# Tuning an antibody against a Serratia transcriptional regulator

The target is an ANR family transcriptional regulator from Serratia fonticola: MLTYIEYAESAASLEKSRLFRDAASDWSRAASAARTPVNREWASIRAAYCNHAIHRPQWFENRGPVF

The starting antibody Fv, with heavy (HC) and light (LC) chains each numbered sequentially: VH: QVQLQESGPGLVKPSETLSLTCTVSGGSVDEYMTFWGWIRQPPGKGLEWIGSIFLKEIIRYNPSLKSRVTISVDTSKNQFSLKMNSMTAADTAVYYCARHVITDTGVPYKPPSTYVDYWGQGTLVTVSS VL: QSALTQPPSVSGAPGQRVAISCTGSSAINIGRATVHWYQQLPRTAPKLLIYGNDKRPSGVPDRFSGSQSGTSASLVITGLQPEDEADYFCQSRDTSSLREVFGTGTKVTVL

Predicted starting complex, target first:
């Protein structure tokens, strides 16, 4: 079982590679591993973002990476 | 550039429901890493965050208002809305719609702060008989 | 009880320096939080002045600067000008309640 940080770092790496389905899965696991409300909310936000990004390539043409 | 415009009634009777809509132009309400929110300011007073919404899915409300506030998005009209039940004189304020933007923290696991980069012009809502 | 406290007012003559503090509570640790600042000219909407503690958006003069240290953040205006007469608000996030919090506000008066 990985920690919140380990899942979040894995999810971010997958997200940078535009592997959004895999990234969303690891962000959801980060949310489950989070021990604080603010970390859980953040991971949930990233999971939702990644699920939407699968079909929205234009998001990356006009925005820099968050990380 | 993104522009936000509030619309709705300027006068609401006590105990009634306030309904405001924010029309977004120059951008999309389901846009990347933004929250769409509502902030109010009683005359001559400070700013109070009411709530915000991300991608229709994640809704945050000020705990002091949560029981009577609903925020929603209509992507077909590129709008988001505020409903606030049980209005009282204490709710008289200028209501702003806002775009909240996530800051870059440099690390993926650290929850970012948000700031407001675009404000609507504000609409005064008076609660009076 | 606002979790972010600012002095109610500060004043200065044109050309002078004024500083506005923003002090957190136990619920908002300014040392771990990111602070943003807004300027509100009379009868207008607020506008973003400083974000990410110390960054200026395009169009904001470099006489405005922000900093953060310990339990406090500061907005500094150098070379004070008559058009700087406005209300200034800090803003951060209460991570325990997940709410956005604005400071109590500071009126800057240009003498």
């Amino acid at each position: 079982m990985l920690t919140y940080i380990e899942y979040a770092e894995s999810a971010a790496s997958l997200e940078k590679s535009r592997l959004f389905r895999d990234a969303a899965s690891d962000w959801s696991r980060a949310a489950s591993a989070a021990r604080t409300p603010v970390n859980r909310e953040w991971a949930s936000i990233r999971a939702a973002y990644c699920n939407h990004a699968i079909h929205r390539p234009q998001w990356f043409e006009n925005r820099g990476p968050v990380f | 550039q993104v522009q936000l415009q509030e619309s709705g009634p300027g006068l609401v009777k006590p105990s009634e429901t306030l309904s405001l809509t924010c029309t977004v132009s120059g951008g999309s309400v389901d846009e990347y890493m933004t929250f769409w929110g509502w902030i109010r300011q009683p005359p001559g007073k400070g700013l109070e965050w009411i709530g915000s919404i991300f991608l229709k899915e994640i809704i945050r409300y000020n705990p002091s208002l949560k029981s009577r506030v609903t925020i929603s998005v209509d992507t077909s009209k590129n709008q988001f809305s505020l409903k606030m039940n049980s209005m009282t004189a204490a709710d008289t304020a200028v209501y702003y719609c806002a775009r909240h933007v996530i800051t870059d923290t440099g690390v993926p696991y650290k929850p970012p702060s948000t700031y407001v980069d675009y404000w609507g012009q504000g609409t005064l809502v008076t609660v009076s008989s | 009880q606002s979790a972010l406290t600012q002095p109610p007012s500060v004043s200065g003559a044109p050309g002078q320096r004024v500083a506005i503090s923003c002090t957190g509570s136990s619920a908002i640790n300014i040392g771990r939080a990111t602070v943003h600042w807004y300027q509100q000219l009379p009868r207008t909407a607020p506008k973003l002045l400083i974000y990410g503690n110390d960054k200026r958006p395009s169009g904001v003069p470099d006489r405005f600067s922000g900093s953060q240290s310990g339990t406090s953040a500061s907005l500094v205006i150098t070379g004070l000008q008559p058009e700087d007469e406005a209300d200034y608000f800090c803003q951060s996030r209460d991570t325990s309640s997940l709410r956005e919090v604005f400071g109590t506000g500071t009126k800057v008066t240009v003498l």

Every structure, gain and loss described here is a computational estimate, not a measurement.

## 1. Gain, loss or no change from HC F35->Y + HC L55->M + HC P108->E + LC R93->H?

A large predicted loss. No reliable complex emerges, so the cause is uncertain. HC P108 originally nestles against target E9, A12 and F67, where glutamate could be repelled by E9, and LC R93 forms a salt bridge with target E41 that histidine would struggle to replace. The starting design remains the baseline, which moves only if a variant beats it.

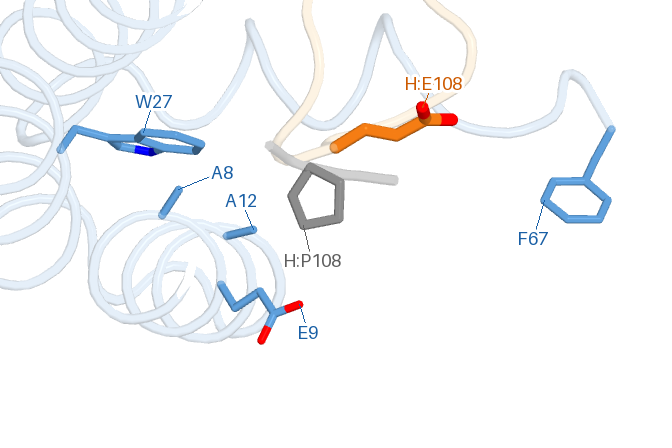
HC P108->E, with the old side chain gray, the new one orange, and target A8, E9, A12, W27 and F67 blue. These views use one predicted model apiece and draw its polar contacts as dashes; the description keeps to bonds found in a majority of the models.

## 2. Does HC Y109->S + HC P112->R + LC R93->S + LC T95->L damage the interface?

Yes, predicted binding suffers. HC S109 keeps the backbone hydrogen bond to target Y4 but loses tyrosine's packing against Y4, I5 and E9. LC S93 gives up the salt bridge to target E41. New contacts, including HC R112 with target F67 and LC L95 with target V38, apparently cannot compensate.

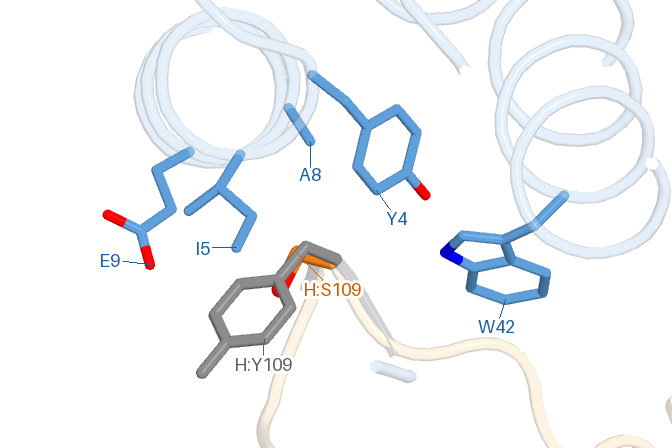
HC Y109->S beside target Y4, I5 and E9.

## 3. HC Y32->I + HC V107->S: keep or toss?

Toss; modelled binding worsens sharply. HC I32 still meets target Y49 and R63 and adds W59 and V66, but loses tyrosine's hydrogen bond to the G64 backbone. HC V107 only grazed the target, yet its neighbours HC P108 and HC Y109 both lose some packing, so a disturbed loop may contribute.

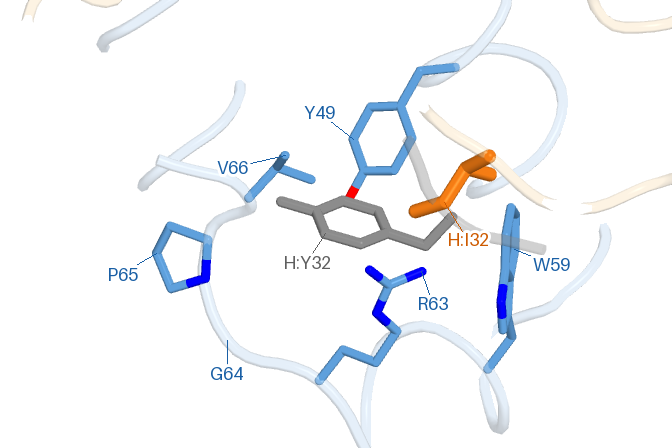
HC Y32->I among target Y49, W59, R63, G64 and V66.

## 4. What's the verdict on HC M33->G + HC P108->Q?

Unfavourable, with much weaker predicted binding and no dependable structure. Glycine removes the side chain that lay against target W42, R46 and Y49, while glutamine replaces a rigid, well-packed ring with a flexible polar group. Either could be responsible.

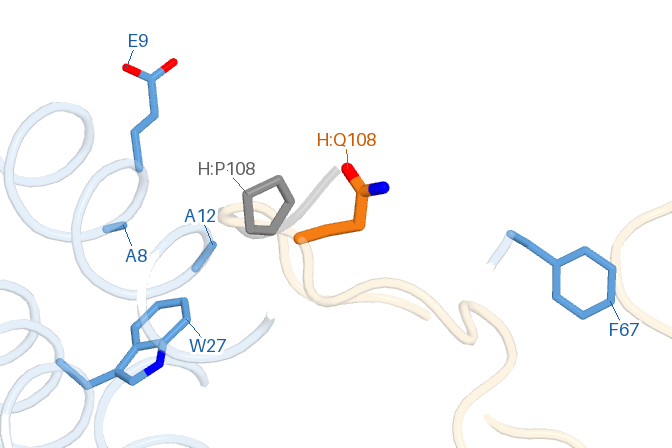
HC P108->Q near target E9, A12, W27 and F67.

## 5. Gain, loss or no change from HC R60->M + HC R99->S + LC R93->G + LC L98->E?

A steep computed loss. Target E41 loses both salt-bridge partners, HC R60 and LC R93. LC L98 covered target P37, V38 and E41, whereas glutamate only brushes V38. Removing positive charges around an acid while adding a negative one probably hurts.

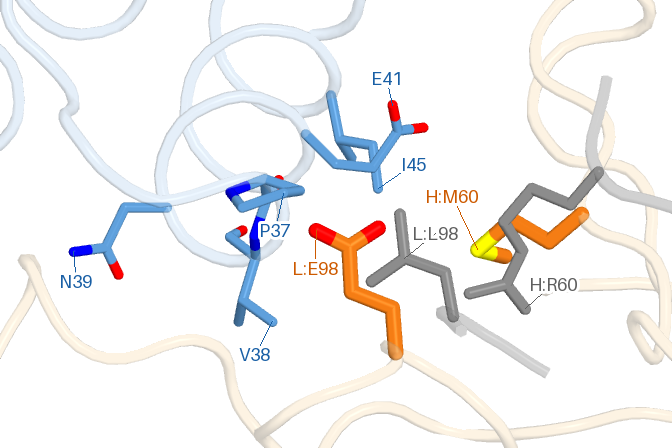
LC L98->E + HC R60->M with target P37, V38, E41 and I45.

## 6. Does HC D104->E + LC A33->S harm the interface?

No, it is predicted to benefit binding. HC D104 only skimmed target V66 and F67; glutamate, one carbon longer, settles against V66. That reach is a plausible explanation, although LC S33, with no stable target contact, could help indirectly. This variant becomes the baseline.

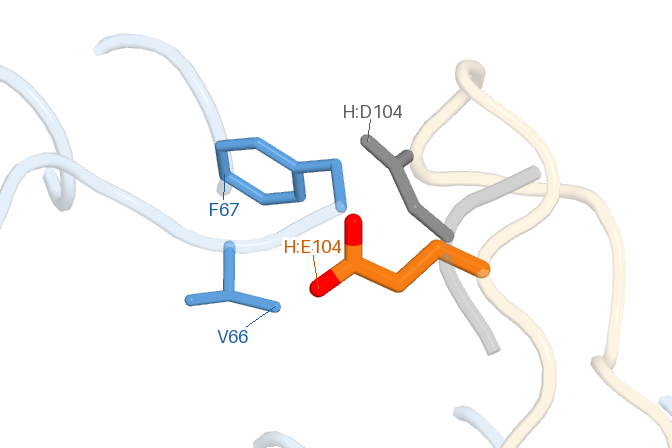
HC D104->E beside target V66 and F67.

## 7. HC Y32->L + HC I102->W + HC E104->I + HC Y109->F: keep or toss?

Toss; expected binding falls a long way. HC W102 gains packing against target W42 and I45, but HC L32 and HC I104 both leave target V66. The backbone hydrogen bonds from HC positions 108 and 109 to target W42 and Y4 also vanish. The bulky tryptophan may be displacing its own loop.

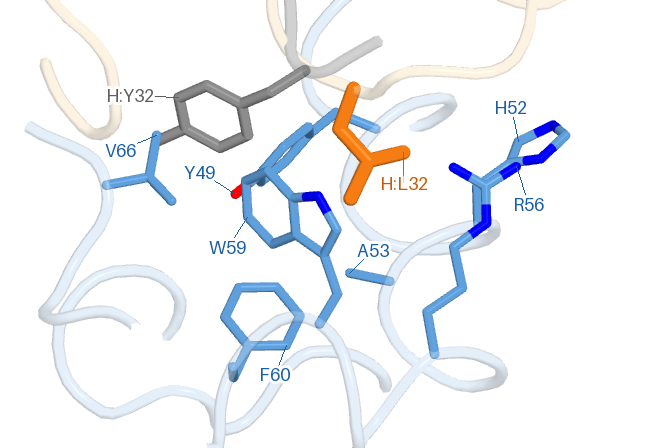
HC Y32->L among target Y49, A53, R56 and W59.

## 8. What's the verdict on HC D30->S + HC G106->A + HC P108->S + HC P111->I?

Strongly unfavourable for predicted binding. HC S30 loses the salt bridge to target R56, and HC A106 the backbone pairing with target F67. HC S108 disengages, while HC I111 keeps target V38 but drops N39 and W42. Replacing a glycine and two prolines probably reshapes this loop, CDR-H3.

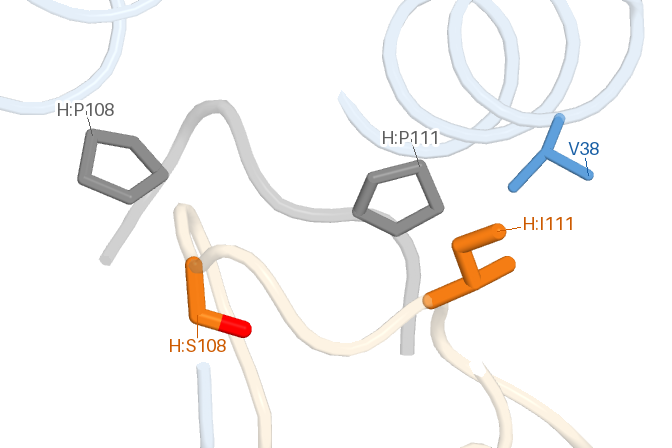
HC P108->S + HC P111->I with target V38, the old binder overlaid on the new pose.

## 9. Gain, loss or no change from HC F35->Y + HC L55->Y?

A large modelled loss. HC Y35 still rests on target I45, and HC Y55 keeps target H52 but loses W59. Larger, more polar side chains may fit poorly along this helix, though the modest contact differences don't explain so big a drop.

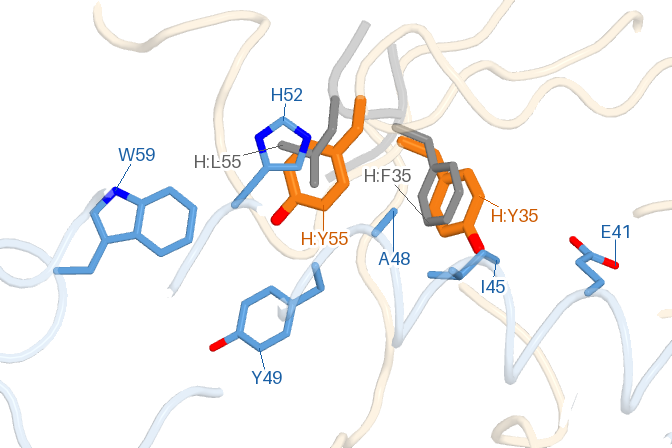
HC L55->Y + HC F35->Y against target I45, H52 and W59.

## 10. Is the interface worse off with HC F35->A + HC G106->L?

Yes, binding is expected to suffer badly, and the complex cannot be placed reliably. Alanine removes the ring that met target I45. Leucine may hinder the backbone shape that let HC G106 hydrogen-bond to target F67.

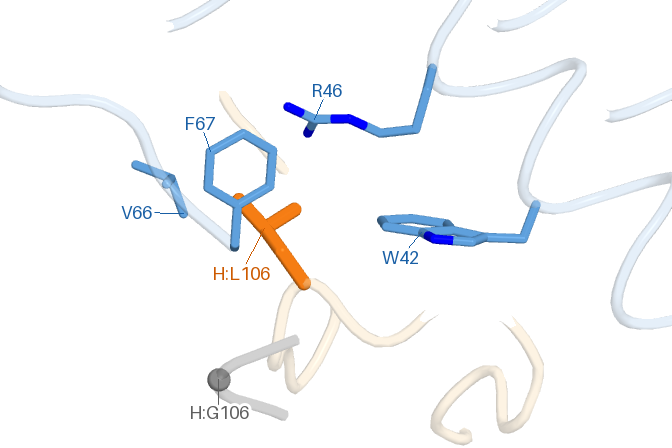
HC G106->L near target W42, R46, V66 and F67, the variant overlaid on the earlier design's pose.

## 11. HC P108->I + HC Y109->L: keep or toss?

Toss; computed binding is far weaker. Both backbone hydrogen bonds survive, but HC I108 loses proline's packing against target A12 and F67, and HC L109 trades packing on target Y4 for A8. Hydrophobicity alone seems insufficient here without a matching shape.

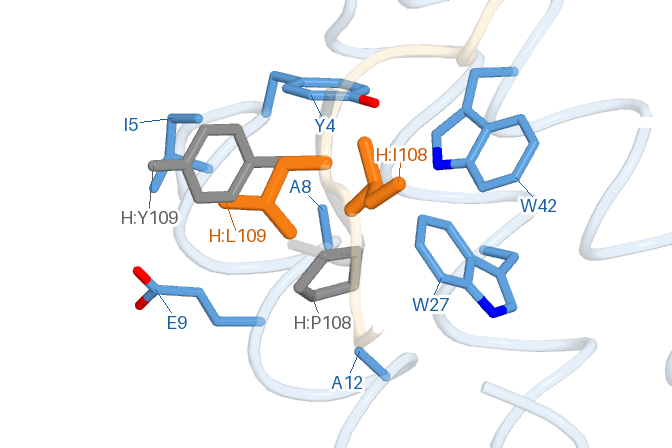
HC Y109->L + HC P108->I with target Y4, I5, A8, A12 and W42.

## 12. What's the verdict on HC Y109->N + LC L98->K?

Unfavourable, with a severe predicted drop and no trustworthy pose. Both changes put polar groups where the baseline covers partly hydrophobic surface, around target Y4 and I5 for one and P37 and V38 for the other. Lost packing is a reasonable guess.

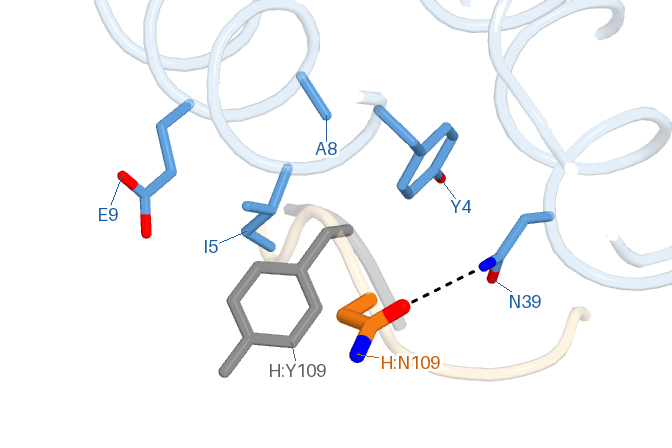
HC Y109->N near target Y4, I5 and E9.

## 13. Gain, loss or no change from HC F35->Y + HC L55->N + HC E57->Y + HC I58->F?

A heavy predicted loss. The original residues together cover target I45, A48, H52 and W59, with HC E57 hydrogen-bonding to H52. The variant's placement is too uncertain to interpret, but extra aromatic bulk could crowd this surface, and asparagine lacks leucine's hydrophobic tip.

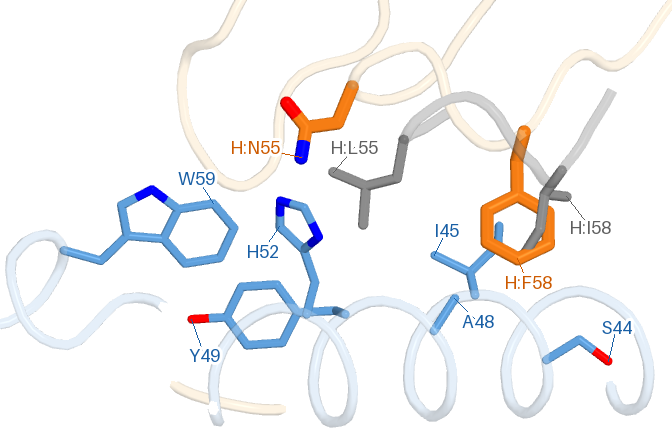
HC I58->F + HC L55->N beside target I45, A48, H52 and W59.

## 14. Does HC K56->E + HC V101->A + LC I28->V + LC E100->D damage the interface?

No, modelled binding improves, and all four changes join the baseline. None of these positions holds a stable target contact before or after, and HC M33 even loses its packing against target R46. The contacts don't explain the gain; overall charge or loop support might.

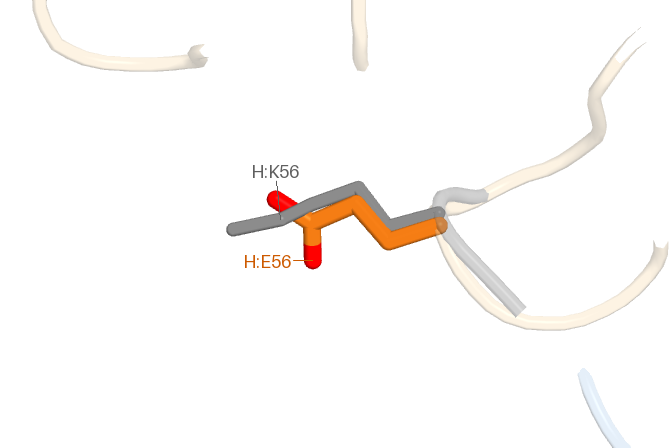
HC K56->E, with no target residue close enough to draw.

## 15. HC E31->S + HC E57->D + HC R60->Y + HC P112->T: keep or toss?

Toss; predicted binding worsens greatly. HC D57 preserves the hydrogen bond to target H52, but HC Y60 exchanges the salt bridge with target E41 for packing against I45. HC T112 and HC M33 both loosen their hold on target W42. These losses are the likelier culprits.

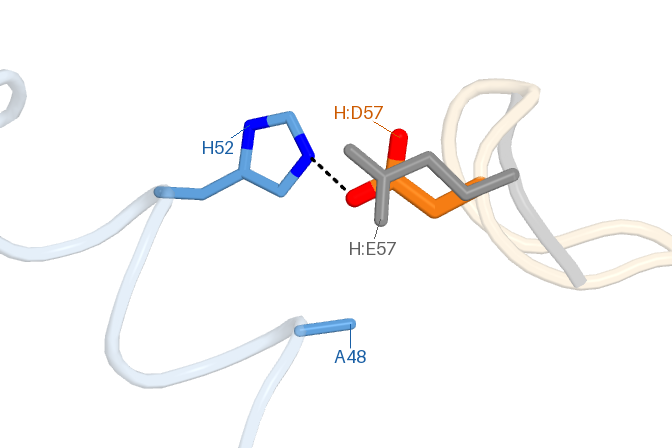
HC E57->D beside target A48 and H52.

## 16. What's the verdict on HC E104->D + LC S33->A?

Unfavourable, with weaker computed binding. This undoes variant 6, and the shorter HC D104 no longer reaches target V66. LC position 33 lacks a stable contact either way. The reversal supports the value of glutamate's reach, though the two changes again travel together.

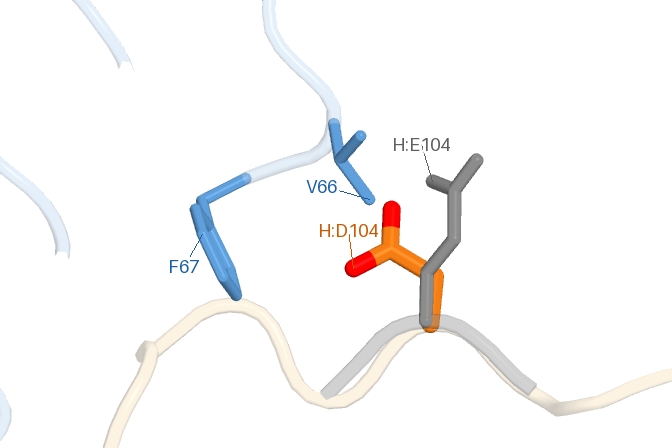
HC E104->D near target V66 and F67.

## 17. Gain, loss or no change from HC E104->S + HC P108->V?

A large loss is predicted. HC S104 lets go of target V66. HC V108 retains much of proline's footprint, including the backbone bond to target W42, but misses A8 and W27. A looser fit at both positions may add up.

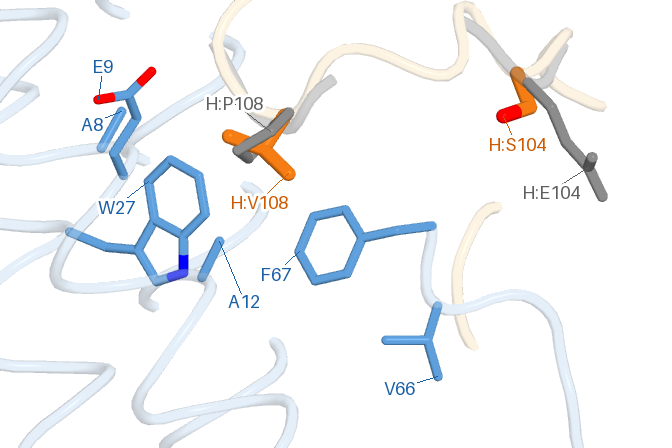
HC P108->V + HC E104->S with target A8, A12, W27, V66 and F67.

## 18. Does HC Y109->M + HC K110->W hurt the interface?

Yes, expected binding suffers severely. HC M109 keeps the backbone bond to target Y4 but no longer packs against it, and neighbouring HC P108 loses target E9 and W27. HC W110, like the lysine, only grazes target W42, so its bulk appears to buy nothing.

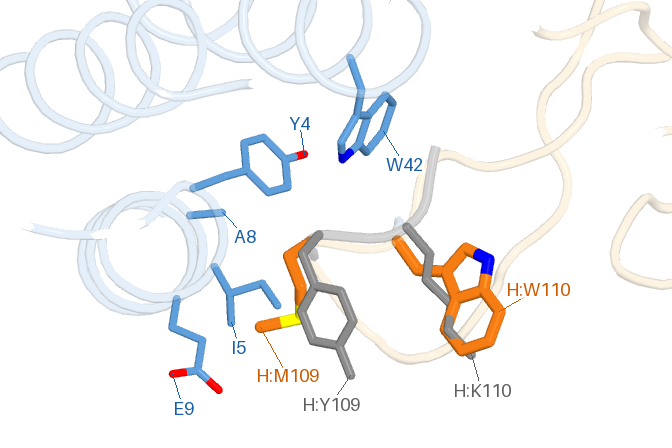
HC Y109->M + HC K110->W near target Y4, I5, E9 and W42.

## What this target wants

The best design is variant 14: VH: QVQLQESGPGLVKPSETLSLTCTVSGGSVDEYMTFWGWIRQPPGKGLEWIGSIFLEEIIRYNPSLKSRVTISVDTSKNQFSLKMNSMTAADTAVYYCARHAITETGVPYKPPSTYVDYWGQGTLVTVSS VL: QSALTQPPSVSGAPGQRVAISCTGSSAVNIGRSTVHWYQQLPRTAPKLLIYGNDKRPSGVPDRFSGSQSGTSASLVITGLQPEDEADYFCQSRDTSSLRDVFGTGTKVTVL

It carries HC K56->E + HC V101->A + HC D104->E + LC I28->V + LC A33->S + LC E100->D. Its interface is confidently modelled, and its predicted binding is far better than the start's.

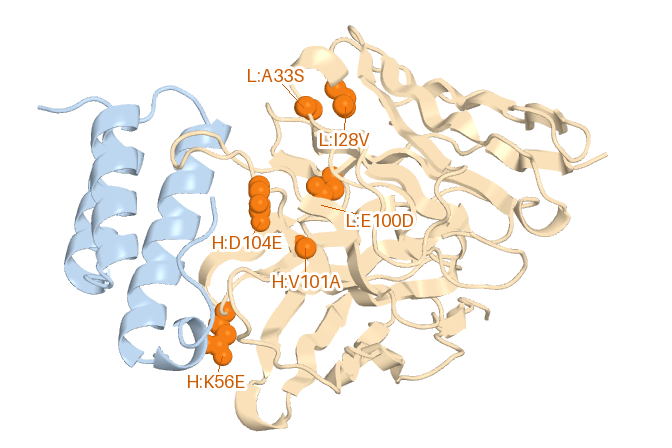
The final complex, with the target pale blue, the binder pale orange and side chains that differ from the start as orange spheres.

The predictions favour a CDR-H3 that keeps its shape. Compact HC P108 fits among target A8, E9, A12, W27 and F67, aromatic HC Y109 covers target Y4 and I5, and HC P111 and HC P112 rest on target W42. At the target's tail, HC T105 and HC G106 pair with the F67 backbone, while the long side chain of HC E104 reaches V66.

Along the target helix from W42 to H52, they favour closely fitted aromatic and hydrophobic residues: HC Y32, M33, F35, F54, L55 and I58, with LC L98 covering target P37 and V38 nearby. Polar partners complete the site: HC R60 and LC R93 for target E41, HC D30 for target R56, and HC E57 for target H52.

Every variant combines changes, so individual preferences remain inferences. Still, the predictions argue against replacing the CDR-H3 prolines, HC G106 or HC Y109, stripping positive charge from around target E41, or adding bulk along the helix. They favour leaving the core contacts intact and making small changes around them.